Nanobody design against a MarR family transcriptional regulator

The target is a MarR family winged helix-turn-helix transcriptional regulator from Streptomycetaceae.

Target sequence: MTGEDLLRLLVRTQIHLWEAADSALRDTHDLPLARYLPMRVIEQVPDCRIQDIAEQLAITNSGASQAVDKIERSGHAQRRPNPTDRRSSVVELTASGRELLDAAAKTLDQEMRRNLKVLPETARRQMADSLEALLAPLPD

Starting nanobody, numbered sequentially along the chain: EVQLVESGGGLVQAGGSLRLSCVASGIRFMSLYMAWYRQPPGNERDWVATIFVSSTRYADSVKGRFTVSRDNAKNTLYLQMNSLEPEDTATYYCWDTFKRIWGQGTLVTVSS

All structures and binding outcomes here are computed predictions, and none comes from an assay.

Step 1. Phe29Met/Val53Ile/Lys99Arg makes predicted binding stronger. In CDR1, Met29 keeps the contact with target Val45 but gives up Pro46. In CDR2, the longer Ile53 reaches target Arg40 as well as Gln44, while Arg99 in CDR3 preserves the salt bridge to target Glu55. Binder Tyr33 loses its hold on target Glu132 and Leu135. The extra reach at 53 may help, though no change is tested alone. This becomes the parent sequence.

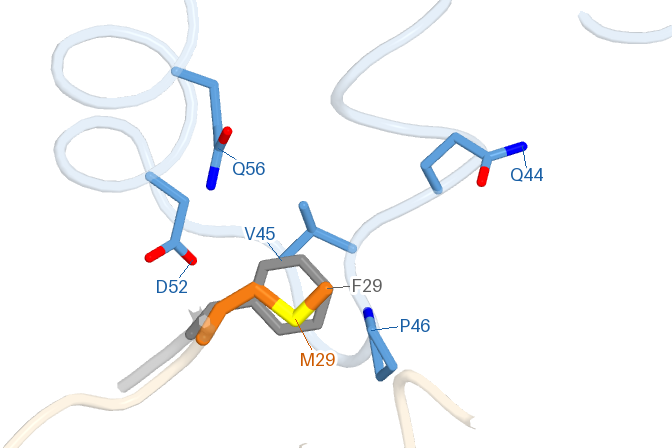
Phe29Met near target Val45, Pro46 and Asp52, with the old side chain gray, the new one orange and target residues blue. Each close-up shows one of several predicted models, with close polar atoms joined by dashes; only those that persist from model to model count as bonds in the text.

Step 2. With Leu32Trp/Phe52Met, the modelled interaction gets much weaker, and the nanobody cannot be placed reliably. Leu32 in CDR1 had rested against target Gln44 and Gln56, its backbone hydrogen bonding to Gln56, whereas Phe52 in CDR2 only grazed target Glu132. Tryptophan may be too bulky for the leucine's space.

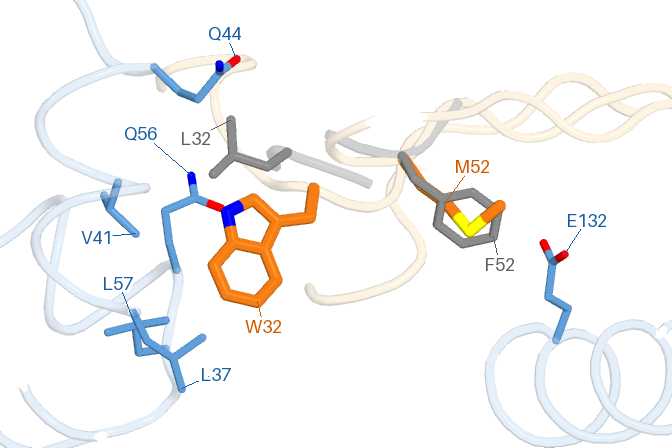
Leu32Trp/Phe52Met laid onto the earlier pose, with target Gln44, Gln56 and Glu132.

Step 3. Leu32Val/Phe52Ile/Arg57Ile is expected to hurt badly, and the binding mode becomes uncertain. Isoleucine cannot make the salt bridges that Arg57 in CDR2 formed with target Asp129 and Glu132, and valine shortens the side chain facing target Gln44 and Gln56. Either could explain the result, as could replacing Phe52.

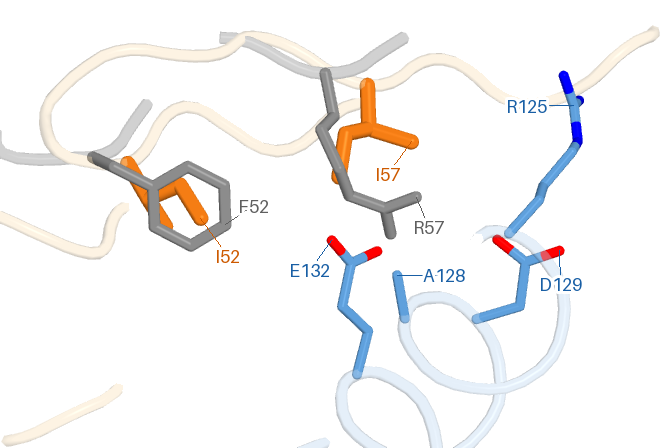
Arg57Ile and Phe52Ile beside target Ala128, Asp129 and Glu132.

Step 4. Thr50Tyr/Arg100Ile is computed to be very unfavorable, leaving no dependable model of the complex. Thr50 in CDR2 had hydrogen bonded to target Glu132, and a tyrosine ring may not fit there. Arg100 in CDR3 had bonded to the backbone of target Leu135 and leaned on Pro137, and isoleucine has no side-chain donor for that bond.

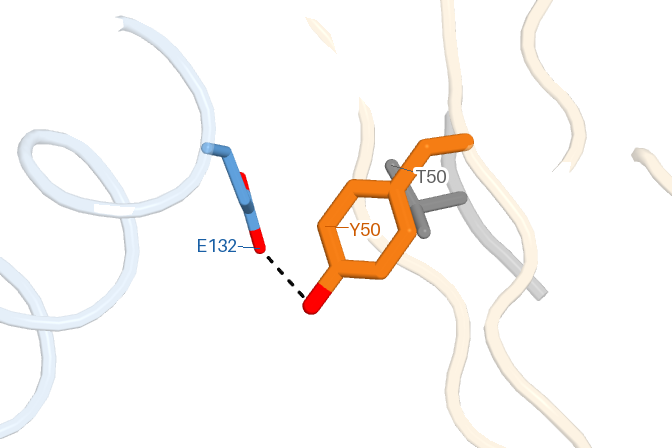
Thr50Tyr next to target Glu132.

Step 5. Leu32Gln/Arg100Leu is expected to be a far weaker binder, again without a trustworthy placement. Glutamine puts an amide where leucine lay against target Gln44 and Gln56, and Leu100 cannot replace arginine's bond to the target backbone. Leucine may simply fit position 32 better than larger, smaller or polar residues, although each of those came with other changes.

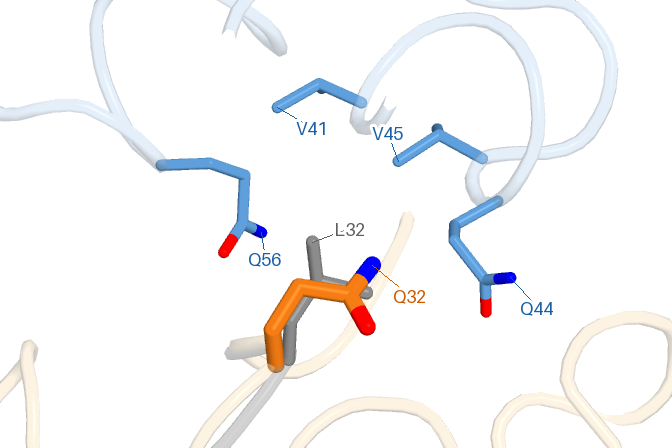
Leu32Gln laid onto the earlier pose, near target Val41, Gln44 and Gln56.

Step 6. Met34Thr/Tyr58Gly is expected to help, and both changes enter the parent sequence. Neither position 34 in CDR1 nor position 58 in CDR2 touches the target consistently, before or after, so contacts do not explain the gain. The smaller residues might alter how the neighboring loops sit.

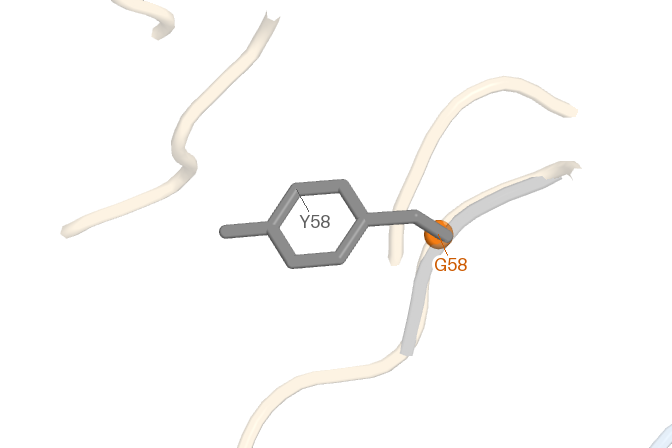
Tyr58Gly, with no target residue close enough to be drawn.

Step 7. Predicted binding is much weaker with Met29Tyr/Ile53Val. Tyr29 keeps target Val45 and adds Pro46 and a hydrogen bond to the Gln44 backbone. Val53, however, no longer reaches target Arg40, and binder Trp95 loses target Ala136. Those losses may matter, but with new contacts also appearing around target Glu132, Ala136 and Pro137, the size of the drop is hard to explain.

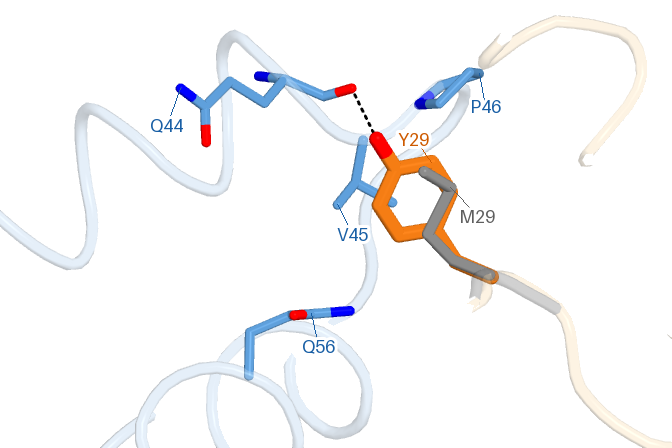
Met29Tyr beside target Gln44, Val45 and Pro46.

Step 8. The modelled interaction gets stronger with Met29Asn/Trp95Leu, which gives the new parent sequence. Asn29 still touches target Val45 and adds a hydrogen bond to Asp52, plausibly because a short amide suits a spot where nonpolar and acidic groups meet. Leu95 in CDR3 covers target Ala136 and Pro137 just as tryptophan did. Nearby, binder Arg100 settles against target Leu135 and Pro137, and framework Arg45 reaches target Pro139. Either change could be responsible.

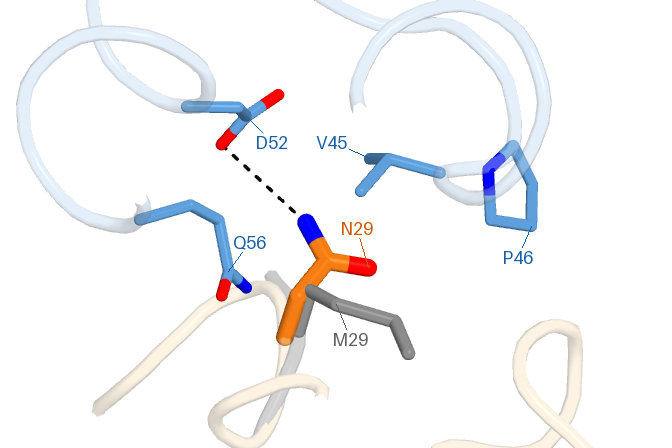
Met29Asn among target Val45, Pro46, Asp52 and Gln56.

Step 9. Ile53Thr/Thr97Gln leaves predicted binding about the same and is not carried forward. Thr53 touches target Arg40 and Gln44 as isoleucine did, suggesting that this position need not be purely hydrophobic. In CDR3, Gln97 trades threonine's contact with target Leu135 for a hydrogen bond to Glu132, perhaps an even exchange.

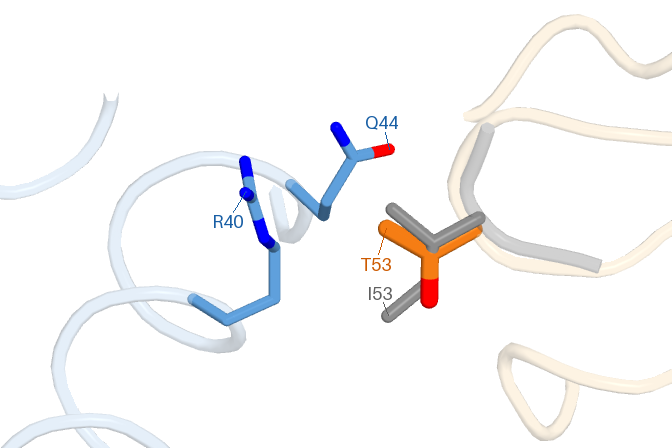
Ile53Thr beside target Arg40 and Gln44.

Step 10. Asn29Phe/Thr50Ser/Phe52Ser is computed to be strongly unfavorable. Phe29 holds neither target Val45 nor Asp52. Ser50 keeps the hydrogen bond to target Glu132 but loses threonine's close packing there, and Ser52 no longer brushes that residue. Binder Arg28 also slips off target Arg49, while gaining a bond to the Pro46 backbone. Thinner contact at both patches probably accounts for the drop.

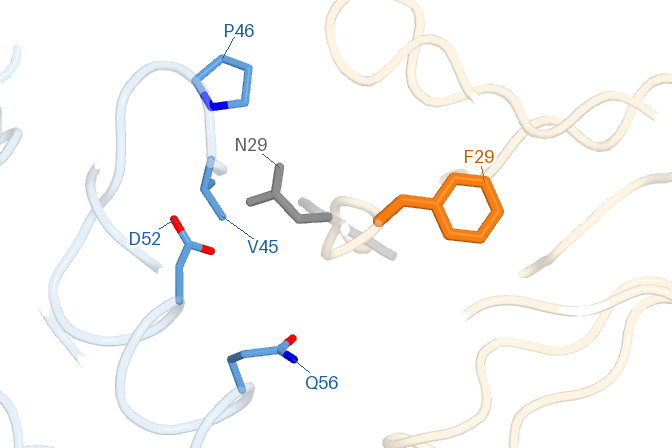
Asn29Phe near target Val45, Pro46 and Asp52.

Step 11. Asn29Tyr/Met30Leu has no clear effect on predicted binding, so the parent sequence stays. Tyr29 spreads over target Val45, Pro46, Asp52 and Gln56 and hydrogen bonds to Asp52 and Glu55. Meanwhile, binder position 30 loses its backbone bond to target Gln56, although binder Ser31 gains a bond to that residue. Binder Leu32 and Asn72 stop resting against target Gln56 and Pro46, respectively. The gains and losses seem to cancel.

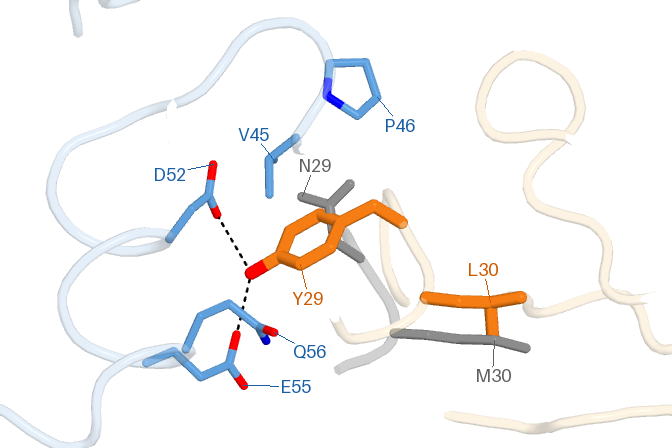
Asn29Tyr/Met30Leu with target Pro46, Asp52, Glu55 and Gln56.

Step 12. For Arg28Asn/Ile53Met, predicted binding is weaker. Arg28 in CDR1 had formed a salt bridge with target Asp52, bonded to the Asp47 backbone and lain against Arg49 despite the shared charge. Asn28 contacts only Asp52, through a neutral hydrogen bond, and binder Asn29 loses its own bond to that residue. Since Met53 keeps target Arg40 and Gln44, the lost arginine is the likelier cause.

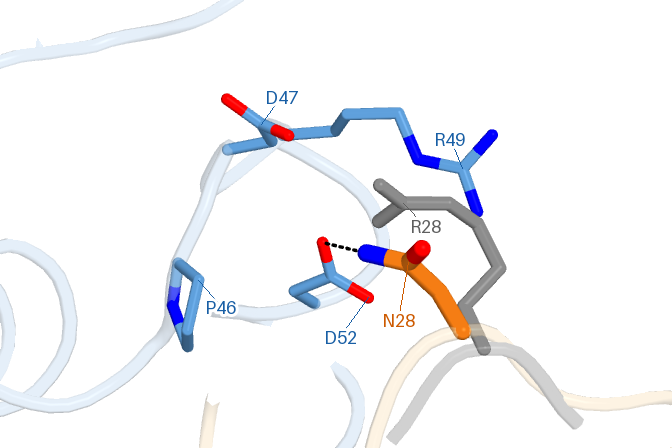
Arg28Asn beside target Asp47, Arg49 and Asp52.

Step 13. Asn29Tyr/Arg57Phe/Thr97Val is expected to hurt considerably. Tyr29 now lies against target Val45 and Pro46 and bonds to the Pro46 backbone instead of Asp52. Val97 keeps target Leu135 and adds Glu132, but Phe57 gives up Ala128 and the salt bridges to Asp129 and Glu132. Binder Tyr33 and Tyr37 gain hydrogen bonds to Glu132, apparently without compensating. As Tyr29 was tolerated in step 11, the missing charge at 57 is the leading suspect.

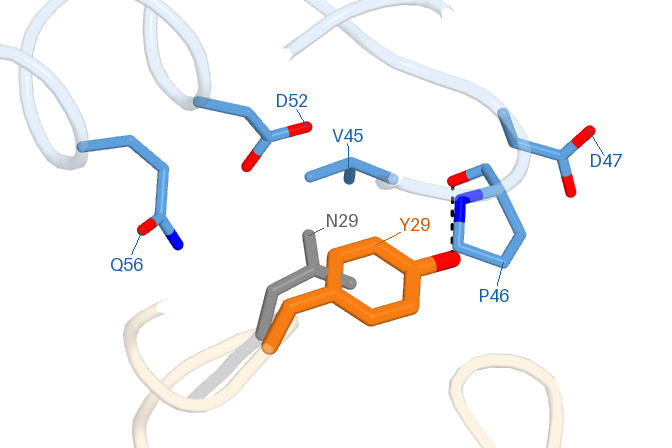
Asn29Tyr near target Val45, Pro46 and Asp52.

Step 14. Asn29Ile/Met30Asp/Thr34Met is expected to be a much weaker binder, and the nanobody shifts on the target. Ile29 loses target Val45 and Asp52, Asp30 touches Pro46 instead of bonding to Gln56, and Met34 stays out of contact. Binder Leu32 loses target Gln44 and its backbone bond to Gln56, and binder Arg28 leaves target Arg49. New bonds from binder Ser31 and Tyr33 seem not to offset this disruption of CDR1.

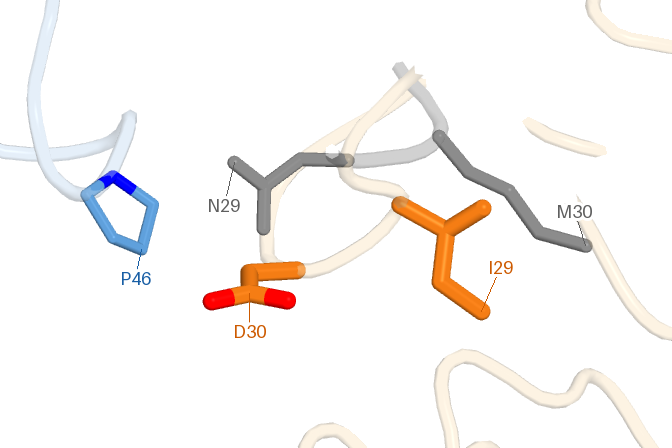
Asn29Ile/Met30Asp near target Pro46, with the old binder laid onto the new pose.

Step 15. With Asn29Asp/Arg57Tyr, the modelled interaction gets far weaker and no reliable arrangement emerges. Asp29 would put a negative charge where asparagine donated a hydrogen bond to target Asp52, and Tyr57 cannot form salt bridges with target Asp129 and Glu132. Both changes plausibly make the binder a poorer match for these acidic patches.

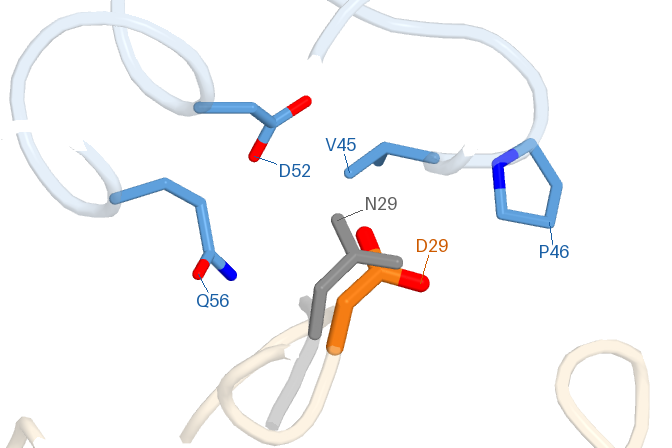
Asn29Asp beside target Val45, Asp52 and Gln56.

The best design overall is the parent sequence from step 8, which differs from the start by Phe29Asn/Met34Thr/Val53Ile/Tyr58Gly/Trp95Leu/Lys99Arg. Its interface is modelled with confidence, and its predicted binding is much stronger than that of the starting nanobody.

Final sequence: EVQLVESGGGLVQAGGSLRLSCVASGIRNMSLYTAWYRQPPGNERDWVATIFISSTRGADSVKGRFTVSRDNAKNTLYLQMNSLEPEDTATYYCLDTFRRIWGQGTLVTVSS

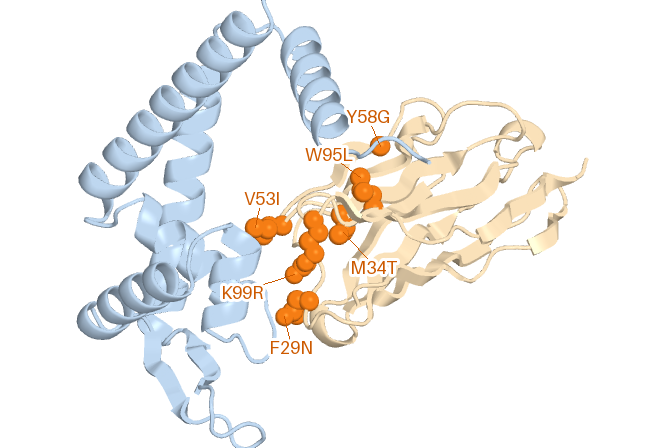
The final complex, with the target pale blue, the binder pale orange and side chains that differ from the start as orange spheres.

The predictions favor positive charge facing this target's acidic residues: binder Arg28 at Asp52, Arg57 at Asp129 and Glu132, and Arg99 at Glu55. Around target Arg40 to Gln56, they favor a neutral hydrogen bond donor at binder position 29, Met30 and Leu32 with their backbones bonded to Gln56, and a side chain at 53 that reaches Arg40. Binder Thr50 suits target Glu132, while the largely nonpolar stretch from Leu135 to Pro139 is covered by binder Leu95, Thr97, Phe98, Arg100, Trp102 and Arg45. Smaller residues at binder positions 34 and 58 are favored as a pair, for reasons that remain unclear.

The predictions argue against removing the arginines at binder positions 28, 57 and 100, replacing Leu32, Thr50 or Phe52, or putting acidic residues at 29 or 30. These changes all came in combinations, so the case against any single one is an inference.